Interviewer: How can a nanobody grip a surface that mixes acidic side chains, hydrophobic patches and backbone groups that want hydrogen bonds? The target is TusB, a sulfurtransferase complex subunit from Vibrionales.

Its sequence is: MLHIVKTPHQIPSVLAYLADQDAVILVEDSIYAINEGHFSHFLLKNCPASVFFLSNDALARGLTLTTNRYFQGVDFTGFVELTATHEQSMTWE

The starting nanobody is: DVQLVESGGGLVQPGGSLRLSCAASGFTFSSSIMGWFRQAPGKEREFIGAISSRGYVRYYADSEQGRFTISRDNSKNTLYLQMNSLRPEDTAVYYCAKLENRNALWRVANRYAYWGQGTLVTVSS

Computed backbone of the complex, before any changes:
């Protein structure tokens, strides 16, 4: 399942719901969690799922895109491919 | 039978470049997520990166982003790894691998069902 997370407050709930083969994409305000100072950063860093973020939303918020093994930026075309790749998606608002 | 055959390995000087190829057969390559891994002597297999079936999503290990580029040509059933600015610590056997299914974790080696035999890359003066 692909979890589309719009708000940072939902991150703990998403991580409690995860199955082994799930993926997470951060969009909108949840994108702030890619920064090390964010309260949910280490929760996402340590989770077993592949964590993506929408690069467009990070740039729109003026975030510095850090590259690391835990978070991978995708553009909108990549986001569409992720939604097509997974059987189901769930949006967390 | 699923087959993955890596090629393009060899001896290269520090700062040099190599392009690895992985020829795939026996499965629908264009529907598969593919990964590159490497293994240095005495070390565990290390994730380099992975690419989605259509190539729009590329996922890299932190240490390799910017120097290495994964690409694919679905018309030729071939996966590529372009390696630039090579260093002695890049010396390893390089493997391509097929992810077991579309929902498996991309960076986890034991989620890859099929592996090539590997190609040796040696970076030395």
């Amino acid at each position: 399942m692909l979890h589309i997370v719009k708000t940072p407050h939902q991150i703990p709930s998403v991580l409690a719901y995860l199955a082994d083969q799930d993926a997470v994409i951060l969009v909108e305000d949840s994108i702030y969690a890619i920064n090390e100072g964010h309260f949910s950063h280490f929760l996402l860093k340590n989770c077993p799922a592949s964590v993506f973020f929408l690069s467009n939303d990070a740039l729109a918020r003026g975030l510095t895109l850090t590259t690391n093994r835990y978070f991978q930026g995708v553009d909108f075309t990549g986001f569409v491919e992720l939604t097509a790749t997974h059987e189901q998606s769930m949006t967390w608002e | 039978d699923v087959q993955l055959v890596e090629s393009g390995g060899g001896l290269v000087q520090p700062g040099g470049s190599l392009r690895l190829s992985c020829a795939a057969s026996g499965f629908t390559f264009s529907s598969s997520i593919m990964g590159w891994f490497r293994q240095a002597p005495g070390k565990e297999r290390e994730f380099i990166g992975a690419i989605s079936s259509r190539g729009y999503v590329r996922y890299y290990a932190d240490s390799e982003q910017g120097r290495f580029t994964i690409s694919r040509d679905n018309s030729k059933n071939t996966l590529y790894l372009q390696m630039n600015s090579l260093r002695p610590e890049d010396t390893a056997v390089y493997y391509c691998a097929k992810l077991e299914n579309r929902n498996a974790l991309w960076r986890v080696a034991n989620r890859y069902a099929y592996w090539g035999q590997g190609t040796l890359v040696t970076v030395s003066s």

Designer: The structures here are modeled, so every effect on binding is a prediction, not a measurement. Numbering is sequential along each chain, and each mutant is made from and compared with the baseline, the best design so far.

Interviewer: What happens with R102P and R111E in the nanobody's CDR3?

Designer: The mutant underperforms in silico. It loses positive charge, but neither it nor the starting design docks convincingly, so contacts offer no explanation.

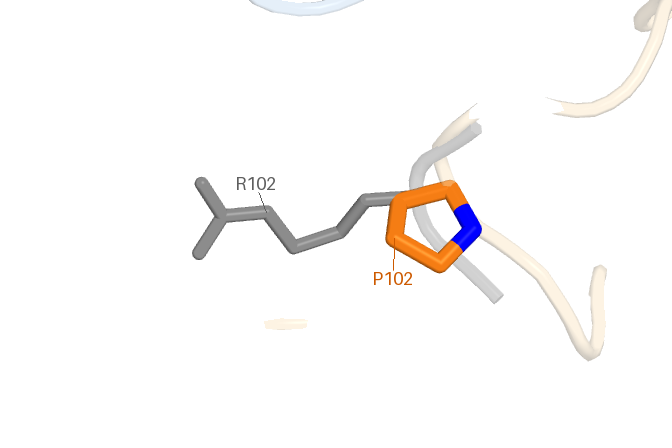
R102P, with no target residue close enough to draw; close-ups show old side chains gray, new ones orange and target residues blue. These views use one predicted model apiece and draw its polar contacts as dashes; a bond that most other predictions lack is treated as absent in the text.

Interviewer: And Y56H, V57Q and Y59H in CDR2, with N103T in CDR3?

Designer: They are predicted to be harmful. CDR2 gives up hydrophobic surface, though without a reliable pose the cause is unclear.

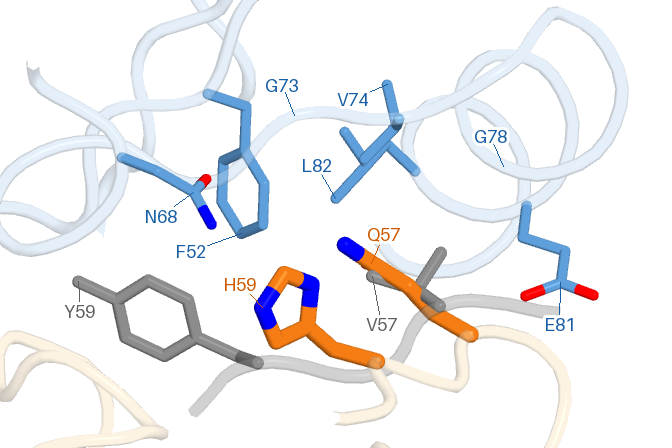
V57Q and Y59H, with target residues including F52, V74 and L82.

Interviewer: What about R102P with N103S?

Designer: The pair is predicted to be harmless, but brings no gain. The binder's placement remains uncertain.

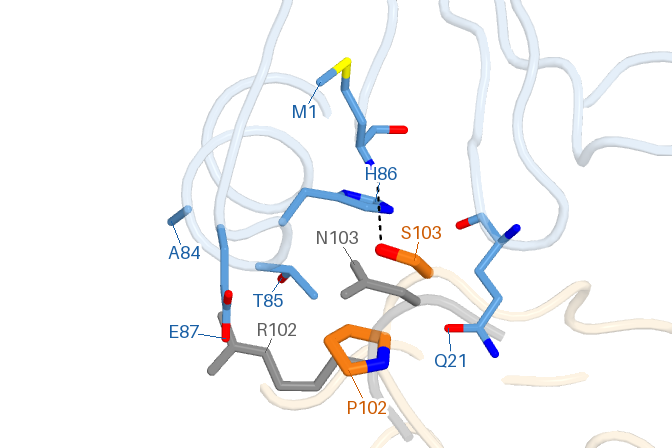
R102P and N103S, with target residues including Q21, T85 and H86.

Interviewer: How does R54K in CDR2 fare?

Designer: It roughly ties in silico. The charge is preserved, and the pose is still unresolved.

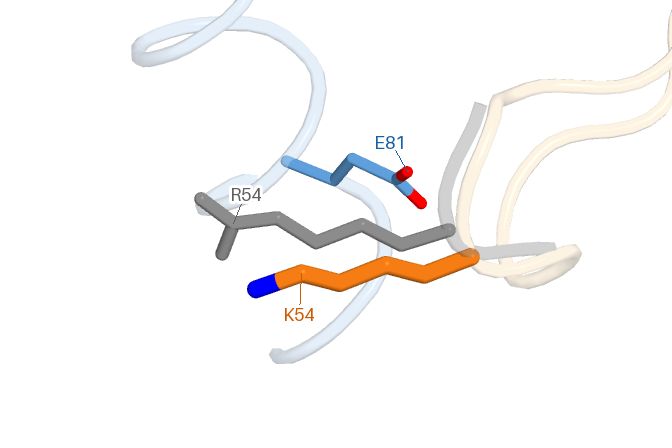
R54K and target E81.

Interviewer: And Y56V?

Designer: It underperforms in silico, so the starting design remains the baseline. The tyrosine may be useful, but there are no trustworthy contacts to show why.

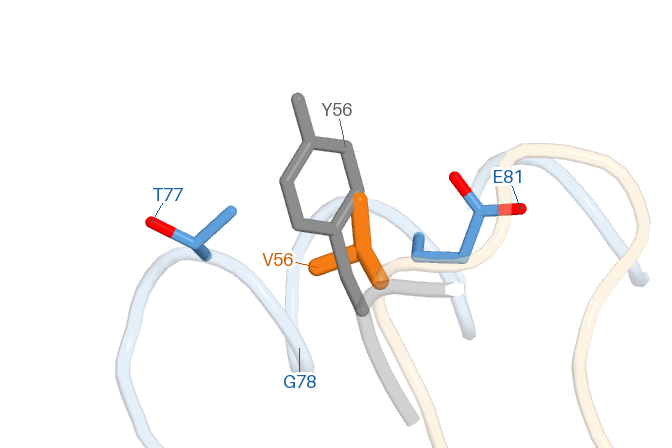
Y56V with target T77, G78 and E81.

Interviewer: What about R102P with A104G?

Designer: This mutant outperforms in silico and becomes the baseline. A credible pose emerges, with P102 against target T85 and G104 forming backbone-to-backbone hydrogen bonds with target Q21 and S50. Proline may restrain the loop while glycine lets it approach closely, though neither can take sole credit.

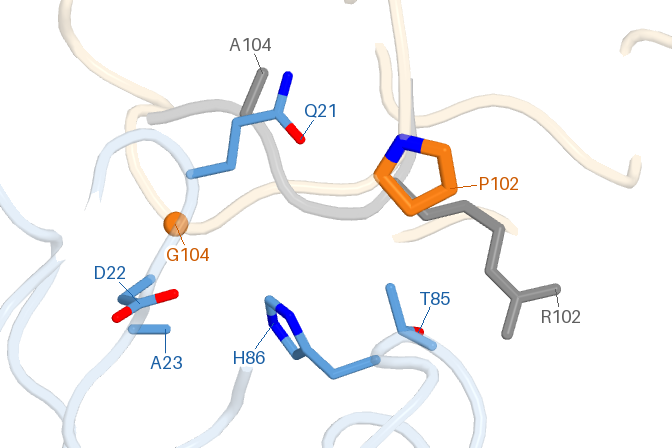
A104G and R102P, with target residues including Q21, D22 and T85.

Interviewer: And S53P in CDR2?

Designer: It is predicted to be helpful and is carried forward. Serine's hydrogen bonds to target E81 disappear, and proline only grazes target E81 and T85, while binder W106 gains packing against target L82. A better-shaped loop may outweigh the lost bonds.

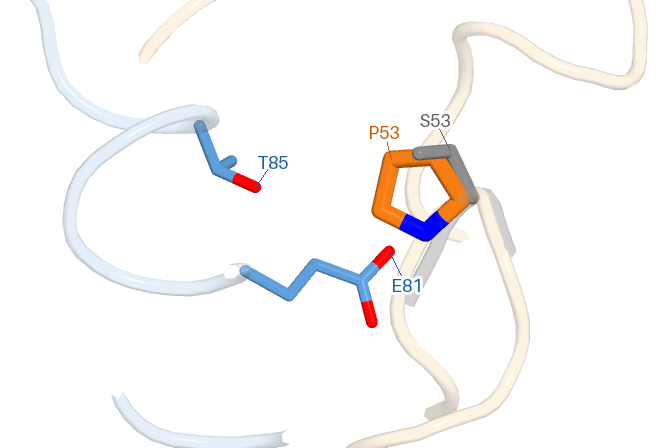
S53P with target E81 and T85.

Interviewer: What do S52N, P53L and G55I in CDR2 do alongside R107Q in CDR3?

Designer: They are predicted to be very harmful. In the baseline, S52 hydrogen-bonds to target E81, P53 and G55 brush that glutamate, and R107 bonds to the backbone of target C47. The mutant has no dependable pose. Bulkier CDR2 residues may crowd the site, but the effects cannot be separated.

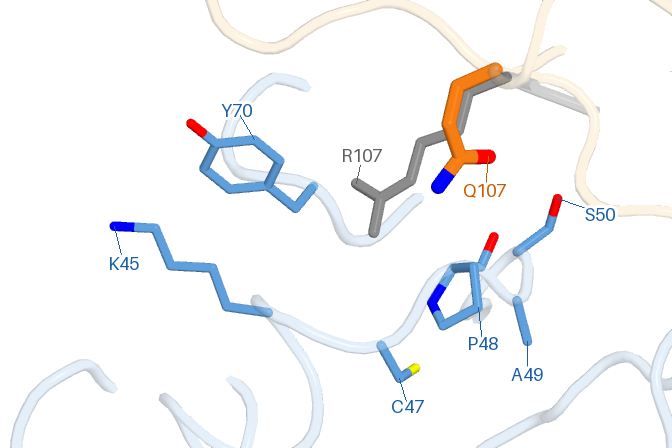
R107Q, with target residues including C47, P48 and Y70.

Interviewer: And N103D with R107K?

Designer: They are predicted to be harmless, and the baseline stays. D103 rests against target Q21 as asparagine does. Lysine keeps the charge but loses arginine's bond to target C47, and the binder's framework D62 stops packing against target N68. Those contacts seem dispensable in this combination.

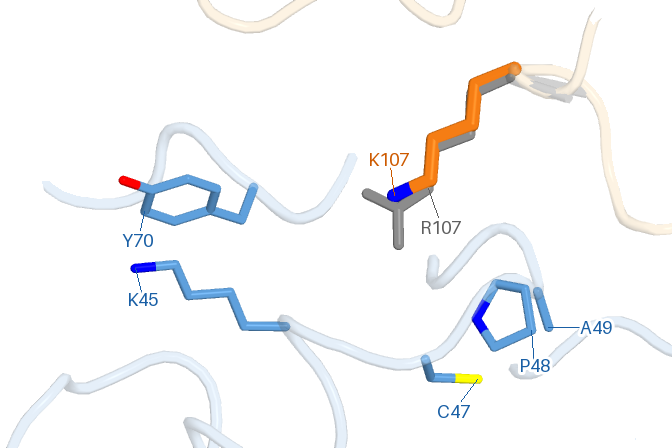
R107K, with target residues including C47 and P48.

Interviewer: What about P53N with W106Q?

Designer: The mutant about matches the baseline in silico and is not adopted. Position 53 stays in light contact. Tryptophan packs against target S50, F52 and L82, whereas glutamine just skims target Q21. A new backbone bond from binder G104 to target T85 may help compensate.

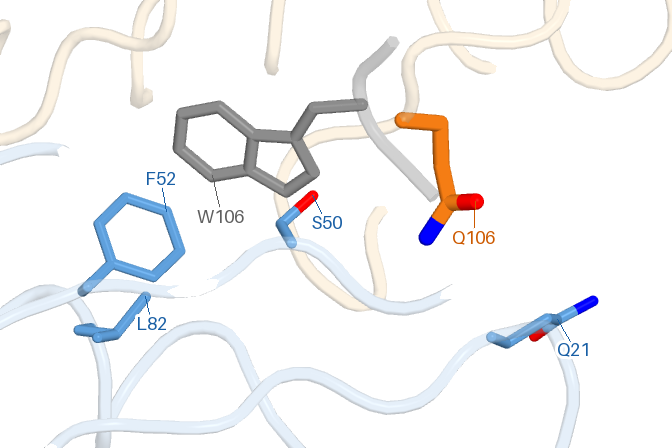
W106Q with target Q21, S50, F52 and L82.

Interviewer: And Y56H with P102E?

Designer: That mutant underperforms badly in silico and cannot be placed reliably. It replaces a tyrosine lying against target T77 and E81, and a proline grazing target T85. Lost packing, a looser CDR3 or added negative charge could each contribute.

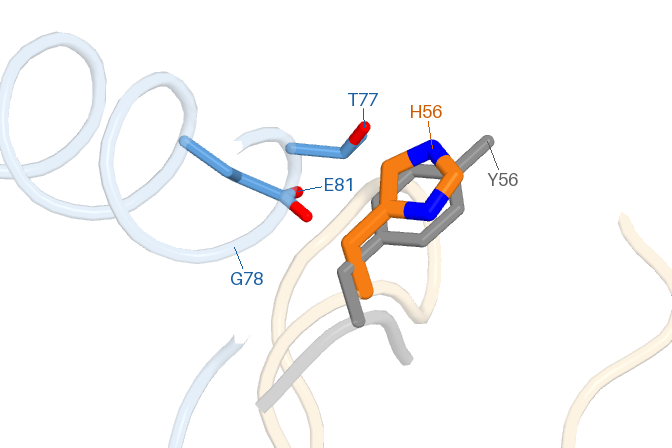
Y56H with target T77, G78 and E81.

Interviewer: What does R54K do on this baseline?

Designer: It is predicted to be harmless, but is not kept. Both residues pack against target E81 and bond to it through their backbone, which needs no particular side chain.

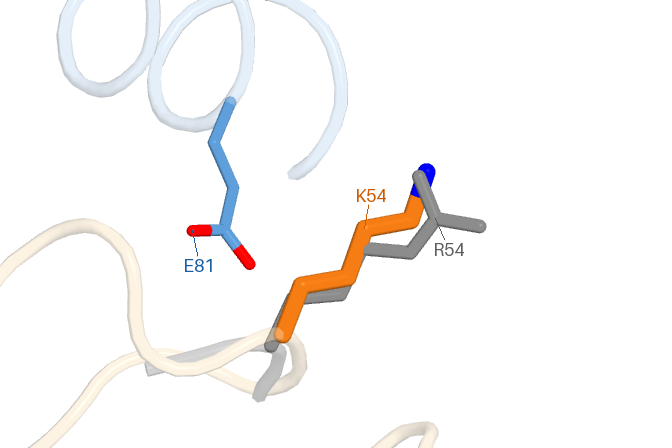
R54K beside target E81.

Interviewer: And R107T?

Designer: It is predicted to be severely harmful. Arginine reaches the backbone of target C47, while the threonine mutant has no settled pose. Since lysine is tolerated alongside N103D, length or positive charge may matter more on this baseline than that particular bond.

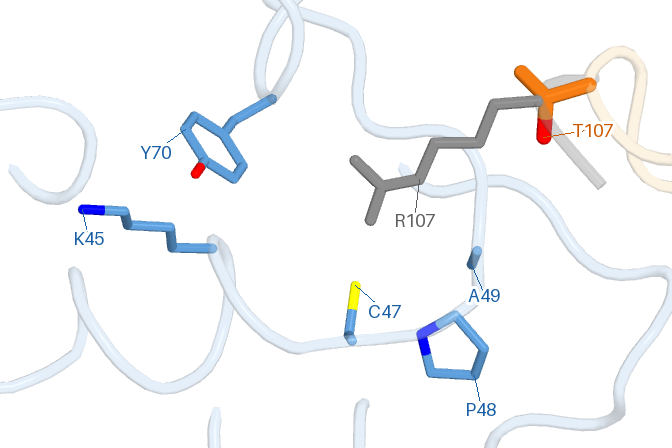
R107T, with target residues including K45, C47 and P48.

Interviewer: How about L105P in CDR3?

Designer: It underperforms in silico. Leucine's packing against target D20 and P48 fades to glancing contact, and binder G104 loses its bonds to target S50. Proline probably distorts this stretch of backbone.

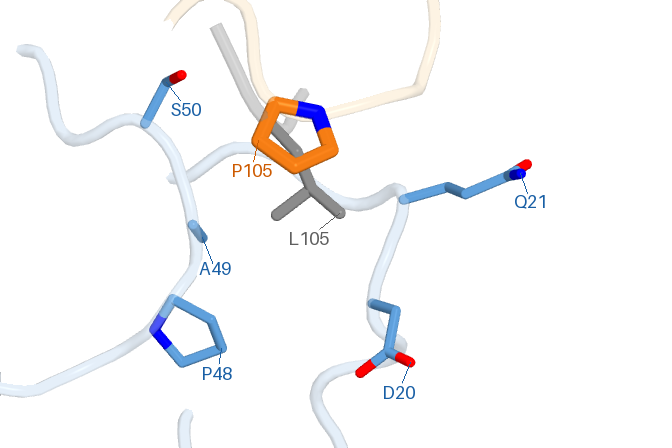
L105P, with target residues including D20, P48 and S50.

Interviewer: And N103L?

Designer: That is predicted to be harmful. The side chain shifts from target Q21 to T85, and binder P102 now meets target Q21. A bulky hydrophobe may suit this polar patch poorly.

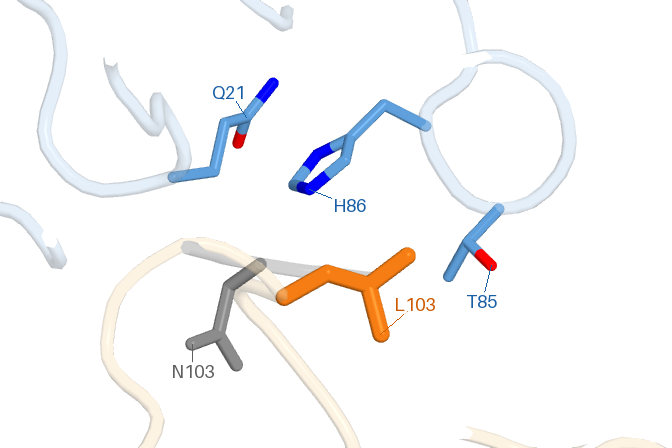
N103L with target Q21, T85 and H86.

Interviewer: What about R54K, Y56G, R58K and R111E?

Designer: The mutant underperforms by a wide margin in silico, and its placement becomes uncertain. It removes both the Y56 ring from target T77 and E81 and the R111 salt bridge to target D20. R54K alone is neutral and R58 only brushes target Q72, so the other mutations are likelier suspects.

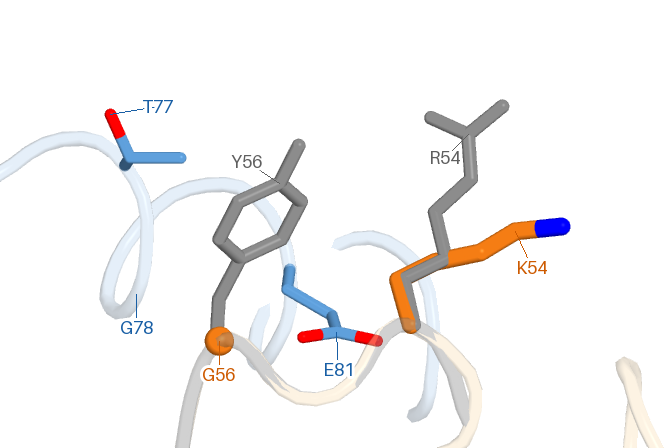
Y56G and R54K with target T77, G78 and E81.

Interviewer: And R58K in CDR2, with L99K, N103G and R111E in CDR3?

Designer: Together they outperform in silico, giving a new baseline. The salt bridge to target D20 goes, as does N103's packing against target Q21, and the new residues touch the target only lightly. Elsewhere, binder Y59, N101 and P102 gain packing against target R69, Q21 and H86, respectively. The loops seem to resettle, with no single mutation identifiable as the cause.

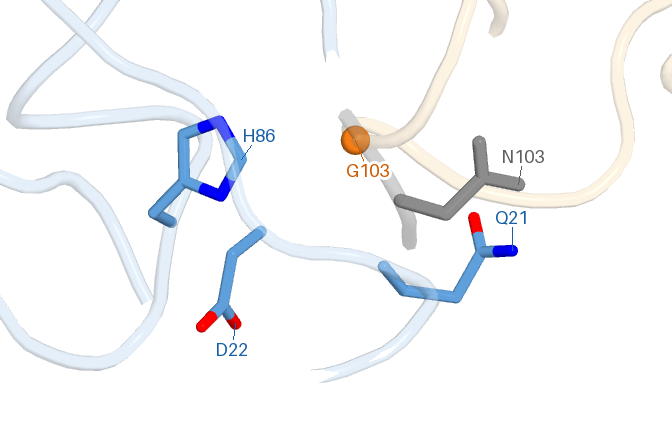
N103G with target Q21, D22 and H86.

Interviewer: How do P53A and Y56V fare?

Designer: They are predicted to be strongly harmful. Local contacts hardly explain it: valine keeps tyrosine's partners, and alanine adds a backbone bond to target E81. However, binder V57 and P102 lose packing against target L82 and H86, and binder Y60 loses its bond to target Q72, suggesting a wider shift.

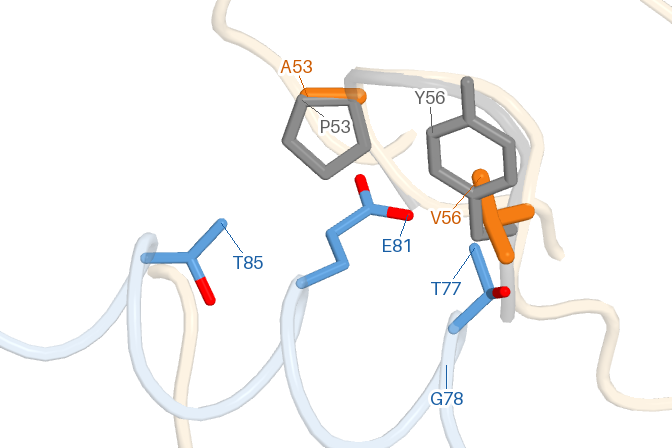
Y56V and P53A with target T77, G78, E81 and T85.

Interviewer: And R107T with A113D in CDR3?

Designer: The pair is predicted to be helpful and joins the baseline. Arginine's bond, by now to the backbone of target R69, is lost; threonine just skirts target S50 and R69. Position 113 makes no lasting contact before or after. Binder N101 gains a bond to target D20's backbone, and binder W106 gains packing against target S50. The contrast with R107T alone may reflect the remodeled loop, A113D or both.

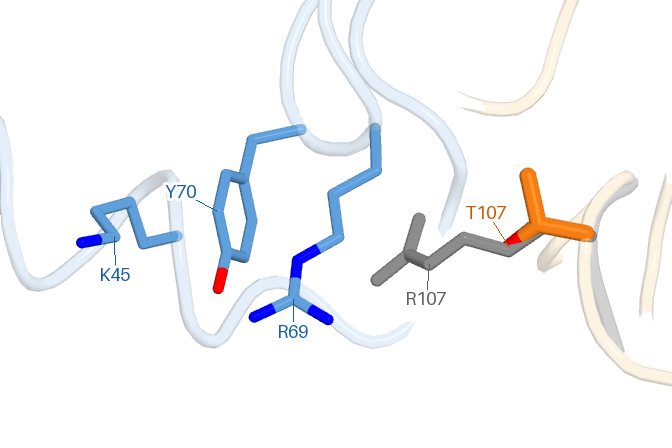
R107T with target K45, R69 and Y70.

Interviewer: Which design comes out best overall?

Designer: That one, carrying S53P, R58K, L99K, R102P, N103G, A104G, R107T, R111E and A113D. It far outperforms the start in silico, with moderate confidence in the modeled interface.

Its sequence is: DVQLVESGGGLVQPGGSLRLSCAASGFTFSSSIMGWFRQAPGKEREFIGAISPRGYVKYYADSEQGRFTISRDNSKNTLYLQMNSLRPEDTAVYYCAKKENPGGLWTVANEYDYWGQGTLVTVSS

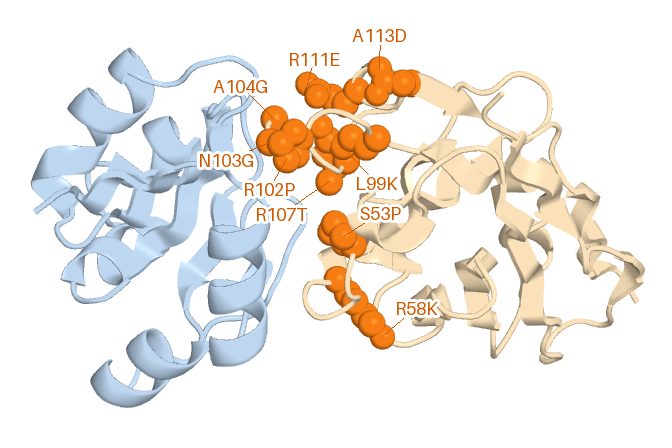
The final complex, with the target pale blue, the binder pale orange and side chains that differ from the start as orange spheres.

Interviewer: So what does this target want from a binder?

Designer: The predictions favor a CDR2 that holds target E81 through S52 and the backbones of residues 54 and 56. Arginine or lysine serves at binder position 54, while tyrosine is preferred at 56. Hydrophobic V57 covers target F52, V74, G78 and L82. Aromatic Y59 lies across target S50, F52, R69 and Q72, and framework D62 bonds to target R69's backbone.

In CDR3, they favor glycine at 104, pairing with the backbone of target D22 and S50, and leucine at 105 against target P48 and A49. Binder W106 covers target S50 and F52, though it appears replaceable. Proline suits binder position 53, and also 102 in the company of G104.

They argue against replacing binder Y56, crowding CDR2, or placing leucine at 103 or proline at 105. Removing positive charge at binder positions 107 and 111 is favored only in certain combinations, so judge those mutations with the rest of the loop.